Designing a minibinder against a Fusobacterium C-GCAxxG-C-C family protein

The target was a C-GCAxxG-C-C family protein from Fusobacterium sp.

Target sequence: MNVKQEVQEVSVKKVIKDAEDLFGGFYCSEAVVSSIRSNFELDIPEEVIKMASGFPVGIGGAKCLCGAVSGGVLALGIFFGRSTPNDPKVKKLMELTKELHDWFKVANGKNSLCCRVLTREFDMIKAEHKEQCTLFTGLVAGKVAEIIIRELNLKNLDN

Starting binder: GKKEEEKKEKKIKQAKETAKESFKRMKRVLKLWKKRRFKRELKKNPNKSKKDIKKEVEKEFKKQIKKAKKFFQREKKRKIKKILA

Co-folded model of the target and the binder:
């Protein structure tokens, strides 16, 4: 599915806030996809969110690969992915997902995407884990929105 | 022209604001990690003074803050360089 450039202006701050607010009822991967879907006004079925439901807590609770980053990869795929075998446009998607991946590793200071590595020296209570996940969800949603805005030459409404 | 310069100024302001907001969120995560590292070190080292543990944890926190701040400032500078090019 190719996303048409129907929306011209998007607020990155709103993408972040919506993703953070959606976290709780949704897991981080679902919240990122849902916030991108609604803020970019994508004409795609809600069933796309189901594709994100298996990634939380480091892929089904395995605690490796942050669900926020997984949701970000899925969200970028909506815009830049391929559905035709051998279509070379997947090369750009892989560059963008690598950008997100590498950015998150350096941004978190632990050079890791693995929830187990990010939290293994800690004994977090439920509320602290929720706060960390909320913050990562917002960070990733914002970065994904910035990438999409840049690549499609859209306007950021913030300011 | 004048409109082009105003567009560049707005993009620069947005790059600065994005760096601020990203660092703010990462700083909150680092504060959570500092608090949990302190509690875990107390459990693991019951014979070590709380003052010494707090000092070690604070030193690591300051190192992490400096690293995060430097990263988001470099990202900001990179964006501004592209805007001005």
């Amino acid at each position: 599915m190719n996303v048409k450039q129907e929306v011209q202006e998007v607020s990155v701050k709103k993408v972040i806030k919506d993703a953070e607010d959606l976290f709780g009822g949704f897991y981080c991967s679902e919240a990122v996809v849902s916030s991108i879907r609604s803020n970019f006004e994508l004409d795609i079925p809600e069933e796309v969110i189901k594709m994100a439901s298996g990634f939380p807590v480091g892929i089904g609770g395995a605690k490796c690969l942050c669900g926020a980053v997984s949701g970000g990869v899925l969200a970028l795929g909506i815009f830049f992915g391929r559905s035709t075998p051998n279509d070379p446009k997947v090369k750009k998607l892989m560059e963008l997902t690598k950008e997100l991946h590498d950015w998150f590793k350096v941004a978190n200071g632990k050079n890791s995407l693995c929830c187990r590595v990010l939290t293994r020296e800690f004994d977090m209570i439920k509320a602290e884990h929720k706060e960390q996940c909320t913050l990562f969800t917002g960070l990733v949603a914002g970065k994904v929105a910035e990438i999409i805005i840049r690549e499609l030459n859209l306007k950021n409404l913030d300011n | 022209g004048k409109k082009e310069e105003e567009k560049k100024e707005k993009k620069i302001k947005q790059a600065k604001e994005t760096a601020k907001e990203s660092f703010k969120r990462m700083k909150r995560v680092l504060k959570l990690w500092k608090k949990r590292r302190f509690k875990r070190e107390l459990k693991k080292n019951p014979n070590k003074s709380k003052k010494d543990i707090k000092k070690e944890v604070e030193k690591e926190f300051k190192k992490q803050i400096k690293k995060a701040k430097k990263f988001f400032q470099r990202e900001k500078k990179r964006k501004i360089k592209k805007i001005l090019a």

All structures and effects on binding described here were predicted by a model, and none was measured at the bench.

The first mutant, K13M+V29E+R37P+F72V, ranked far worse than the starting binder, which remained the template. The model could not place it reliably on the target. The binder's Val29 had rested against the target's Leu135 and Phe136, greasy company for a glutamate, and proline at 37 risked breaking the first helix. Both were plausible culprits, but neither was tested alone.

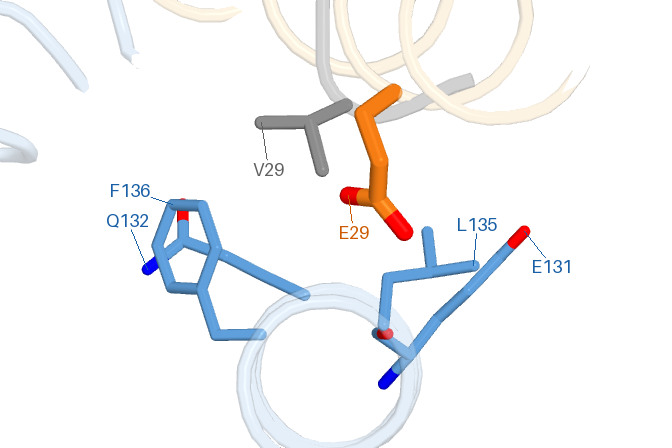
V29E, with the mutant laid onto the earlier pose, near target Glu131, Gln132, Leu135 and Phe136; in close-ups the old side chain is gray, the new one orange and target residues blue. These views use one predicted model apiece and draw its polar contacts as dashes; the description keeps to bonds found in a majority of the models.

The single swap W33N was predicted to weaken binding. The binder's Trp33 had lain against the target's Lys110, Leu118 and Phe122 and hydrogen-bonded to Gln132. Asparagine made only a hydrogen bond to the backbone of target Asn108, and the binder moved. A small polar group probably could not replace the broad surface of the ring.

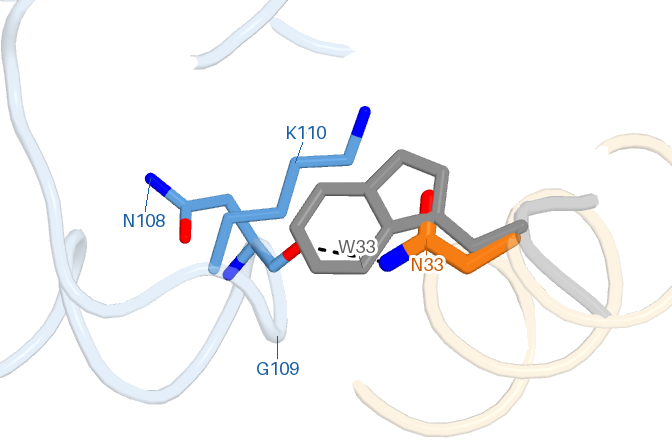
W33N near target Asn108, Gly109 and Lys110, with the old binder laid onto the new pose.

K13M+Q14E+L32I+K35I brought a large predicted loss. Binder position 13 let go of the target's Asn159, and position 35 gave up its salt bridge to Glu128. Isoleucine at 32 exchanged the target's Gln132 for Met124, while glutamate at 14 still held Asn156. The lost salt bridge may have mattered, though the blame could not be divided.

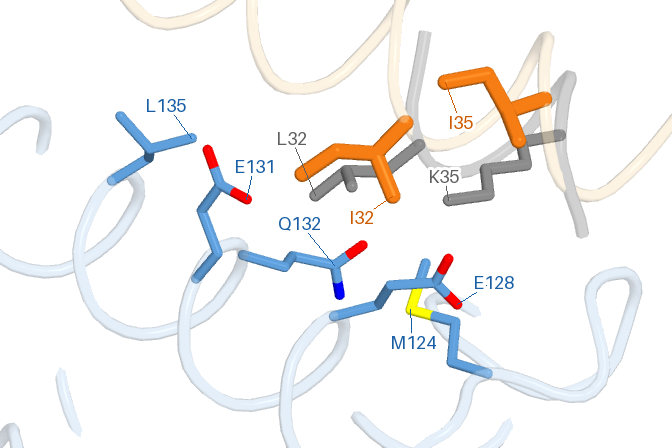
L32I and K35I with target Met124, Glu128, Glu131, Gln132 and Leu135.

Next came K7E+W33L+K35R+F72E, which ranked worse than the template. The binder settled differently, with its new Glu7 and Glu72 hydrogen-bonding to the target's Asn153 and Trp103, respectively. But leucine at 33 only grazed the target, and arginine at 35 did not keep the bridge to target Glu128 despite its positive charge. The result was consistent with a need for tryptophan at 33.

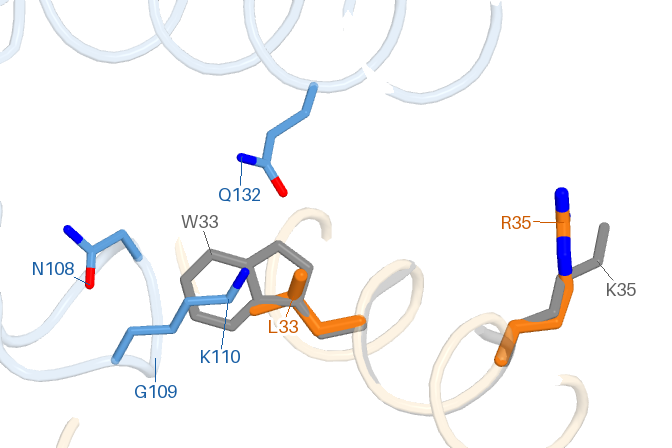
W33L and K35R with target Asn108, Gly109, Lys110 and Gln132, the old binder laid onto the new pose.

K35L+R36I+R37V+F72Y was predicted to be very harmful, and no dependable complex emerged. In the template, the binder's Lys35 and Arg36 had paired with the target's Glu128, and its Arg37 with Glu121. Hydrophobic replacements presumably left those acids without partners, although the tyrosine at 72 could also have contributed.

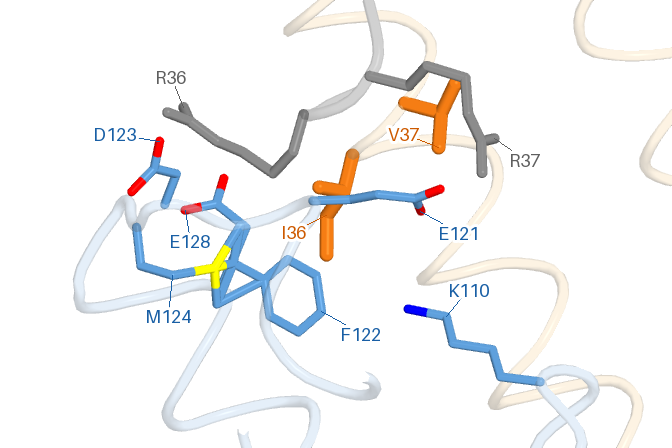
R36I and R37V with target Lys110, Glu121, Phe122, Asp123, Met124 and Glu128.

With L32V+K35E+R36E+F71Y, the design again ranked far worse and its placement was uncertain. Reversing the charges at binder positions 35 and 36 would set acids against the target's Glu128, so repulsion was a likely factor. The other swaps altered side chains that had met the target's Glu131 and Gln132 (position 32) and its Trp103, Val106 and Ala107 (position 71).

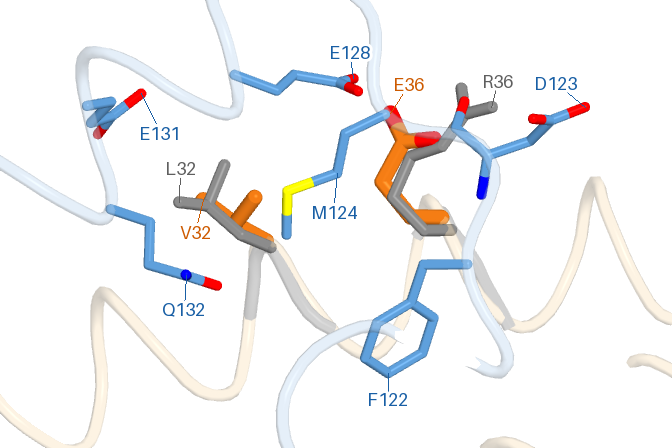
R36E and L32V, laid onto the earlier pose, with target Phe122, Asp123, Met124, Glu128, Glu131 and Gln132.

R36Y on its own was predicted to weaken binding greatly. The binder's Arg36 had lain along the target's Phe122 and Met124, hydrogen-bonded to the backbone of Asp123 and formed a salt bridge with Glu128. Tyrosine still touched target Phe122 and Glu128 and reached Glu121, but made neither polar link. Bulk alone was apparently not enough here, which also fitted the earlier mutants carrying isoleucine or glutamate.

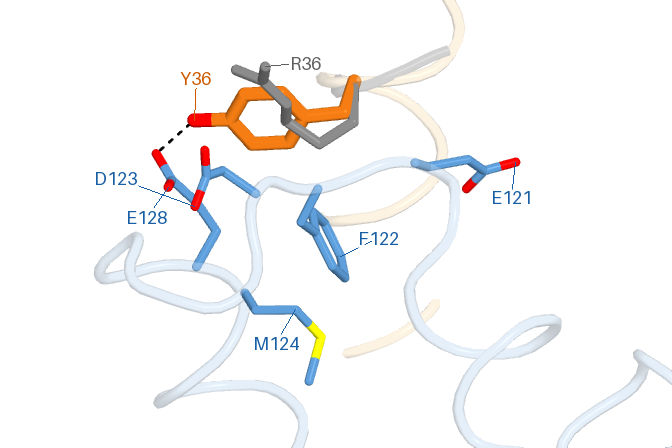
R36Y with target Glu121, Phe122, Asp123, Met124 and Glu128.

The mutant R37K+Q64L+F71S+K79G gave a large predicted loss. On the binder's second helix, Phe71 had covered the target's Trp103, Val106 and Ala107, whereas serine only brushed Val106. Positions 37 and 79 lost their salt bridges to target Glu121 and Glu146, and leucine at 64 met target Gly109 as the binder moved. Uncovering the hydrophobic patch was one reasonable explanation among several.

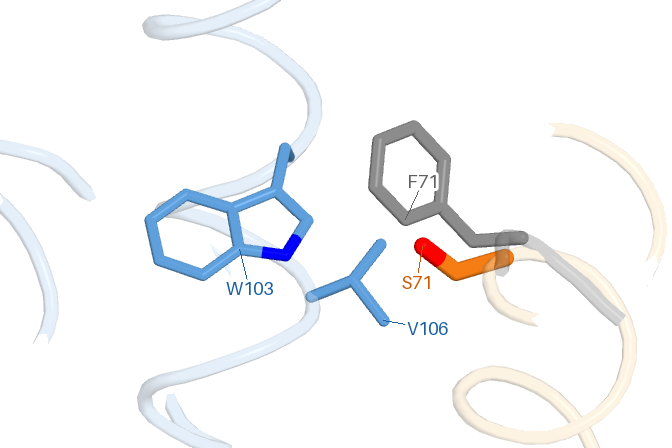
F71S with target Trp103 and Val106, the old binder laid onto the new pose.

L32F ranked better and became the template. Leucine had contacted the target's Glu128, Glu131 and Gln132. Phenylalanine kept the latter pair and reached Met124 and Leu135, suggesting that the larger ring found more nonpolar surface to cover. The whole binder also adjusted: its Ser22 hydrogen-bonded to target Trp103 and its Arg25 paired with target Glu146, while its Lys13 and Gln14 gave up contacts with the target's tail. Some of the benefit may have come from this new seating.

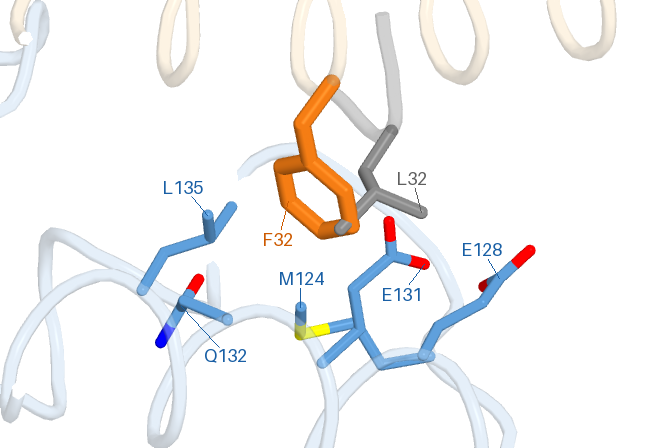
L32F with target Met124, Glu128, Glu131, Gln132 and Leu135.

Tried on this new template, W33N was predicted to be very harmful. Here tryptophan already hydrogen-bonded to the backbone of the target's Asn108, and asparagine did the same. What disappeared was the ring's contact with target Lys110, Phe122 and Gln132, and the binder's Arg37 and Arg40 also came away from Phe122. Since the hydrogen bond survived, the value of tryptophan seemed to lie in its size and shape.

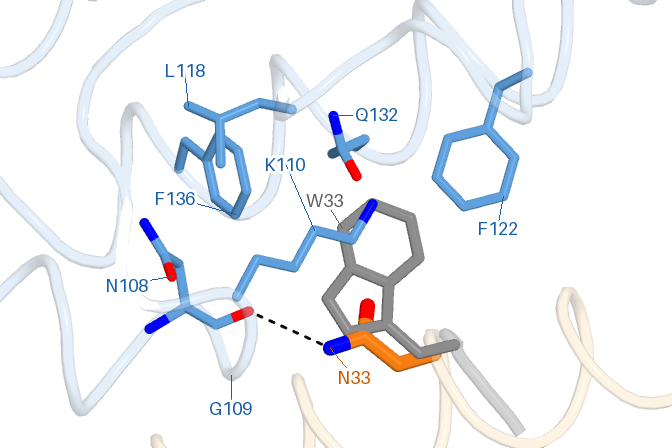
W33N with target Asn108, Gly109, Lys110, Leu118, Phe122, Gln132 and Phe136.

K67R was predicted to be harmless, ranking about level with the template, and was not carried forward. Neither lysine nor arginine at this spot on the binder's second helix held a lasting contact with the target, so the swap probably had little to change.

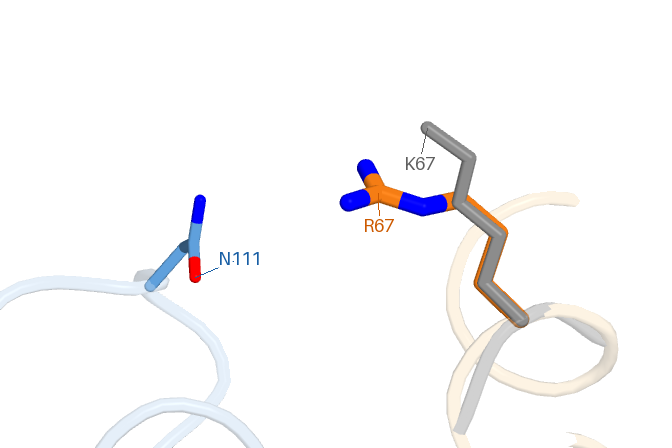
K67R with target Asn111.

K10H+R25E+M26L+K39Y ranked far worse, and the model found no convincing way to dock it. The binder's Arg25 had leaned on the target's Ile16 and paired with Glu146, so a glutamate there would turn attraction into repulsion. That was the most obvious suspect, but Met26, the binder's contact with target Ala107, changed too, as did the lightly engaged positions 10 and 39.

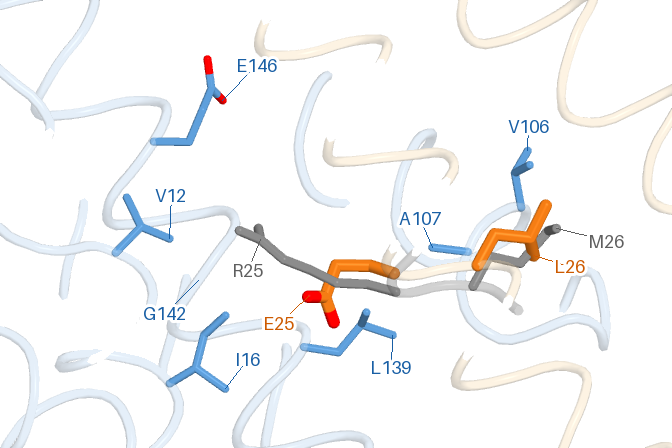
R25E and M26L with target Val12, Ile16, Val106, Ala107, Leu139, Gly142 and Glu146.

K10A+R28K+R37K+K79N gave a predicted gain, and all four swaps entered the template. The binder's Lys79 had paired with the target's Glu99 but also sat near the positive Lys143 and Arg150. Neutral asparagine may have relieved that repulsion, and the binder's Glu75 now bridged to target Lys143, while its Lys11 hydrogen-bonded to target Asn153.

There were costs as well. Lysine at 28 stayed against the target's Leu135 but lost the bridge to Glu20, and neither Lys37 nor Ala10 of the binder engaged the target. No swap could be credited individually, though R37K had now appeared in both a gain and a loss.

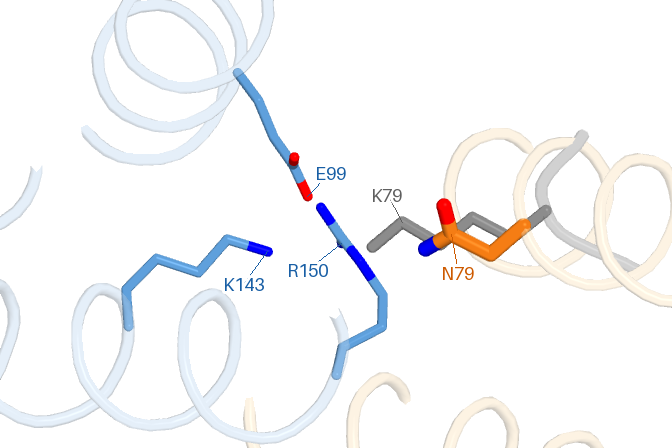
K79N with target Glu99, Lys143 and Arg150.

K11R was predicted to weaken binding sharply. Arginine kept lysine's hydrogen bond to the target's Asn153 and added close contact with it, and the binder's Gln14 gained hydrogen bonds to the target's tail. Farther away, contacts loosened between binder Ser22 and target Trp103, binder Gln64 and target Gly109, and binder Phe71 and target Asp102. Those losses may have counted, but the local contacts did not explain the drop.

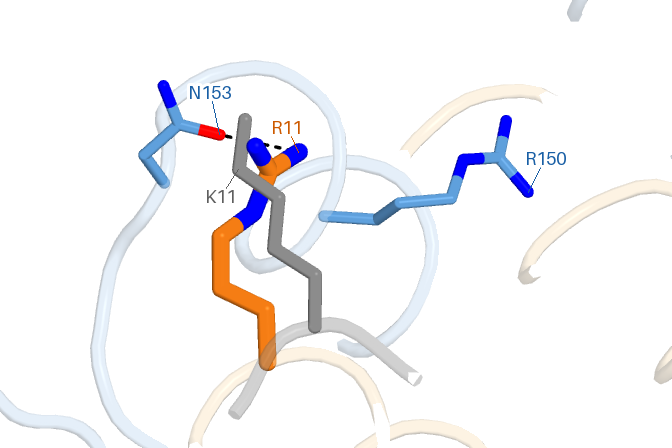
K11R with target Arg150 and Asn153.

E17Q made no appreciable difference to the ranking, so the template stood. Glutamate and glutamine both rested against the target's Asn159, which suggested that this contact did not depend on charge.

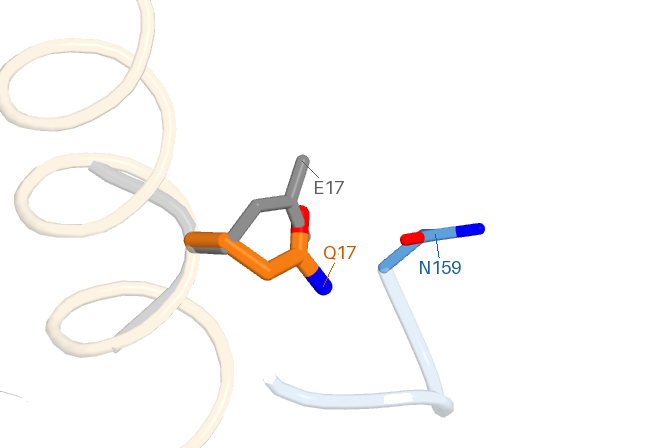
E17Q with target Asn159.

Q14P+E17I+V29I+N79E brought a large predicted loss. Binder positions 14 and 17 ended up out of touch with the target, and proline may have disturbed the first helix. Isoleucine at 29 kept the target's Leu139 but traded Asn108 for Leu135, while glutamate at 79 lay against target Arg150. The binder slid, breaking the links from its Lys11, Ser22 and Arg25 to the target's Asn153, Trp103 and Glu146, respectively. Which swap drove that movement was unresolved.

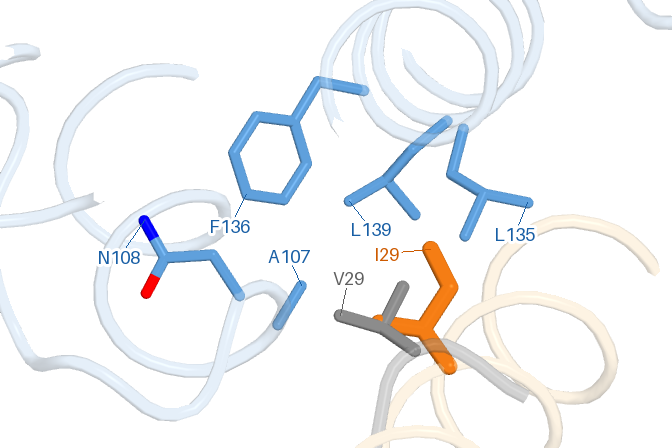
V29I with target Ala107, Asn108, Leu135, Phe136 and Leu139.

The best design overall was therefore the starting binder with K10A+R28K+L32F+R37K+K79N. It ranked far better than the start, and its interface was predicted with confidence.

Final binder: GKKEEEKKEAKIKQAKETAKESFKRMKKVLKFWKKRKFKRELKKNPNKSKKDIKKEVEKEFKKQIKKAKKFFQREKKRNIKKILA

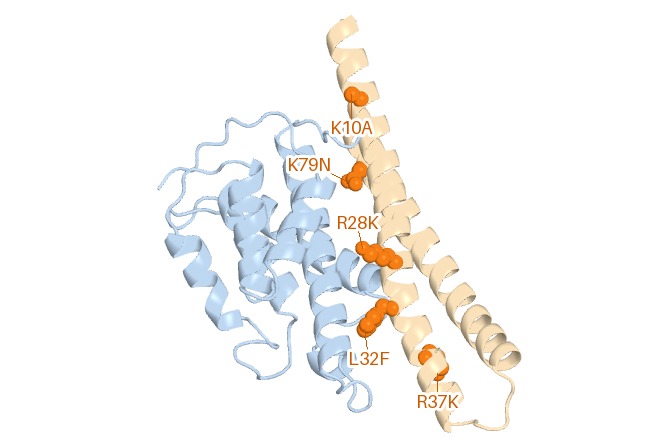
The final complex, with the target pale blue, the binder pale orange and side chains that differ from the start as orange spheres.

For this target, the predictions favored large aromatic side chains beside a positive charge on the binder's first helix. The clearest evidence came from single swaps: phenylalanine at 32 against the target's Glu131, Gln132 and Leu135, tryptophan at 33 against its Asn108, Lys110 and Gln132, and arginine at 36 paired with its Glu128. Lysine was also preferred to arginine at 11, by target Asn153.

Other preferences rested on modelled contacts and combined swaps. These were arginine at 25 for the target's Glu146, serine at 22 for Trp103, and a compact hydrophobic residue at 29 for Leu139. On the second helix, they were phenylalanines at 71 and 72 over the target's Trp103 and Val106, an acid at 75 for Lys143, and tentatively a neutral polar residue at 79. Positions 17 and 67 tolerated conservative swaps.

The predictions argued against shrinking the binder's Trp33 or removing the charge at 36 and, less directly, against prolines in the first helix and acids facing the target's Glu128, Glu146 or the hydrophobic surface around Leu135.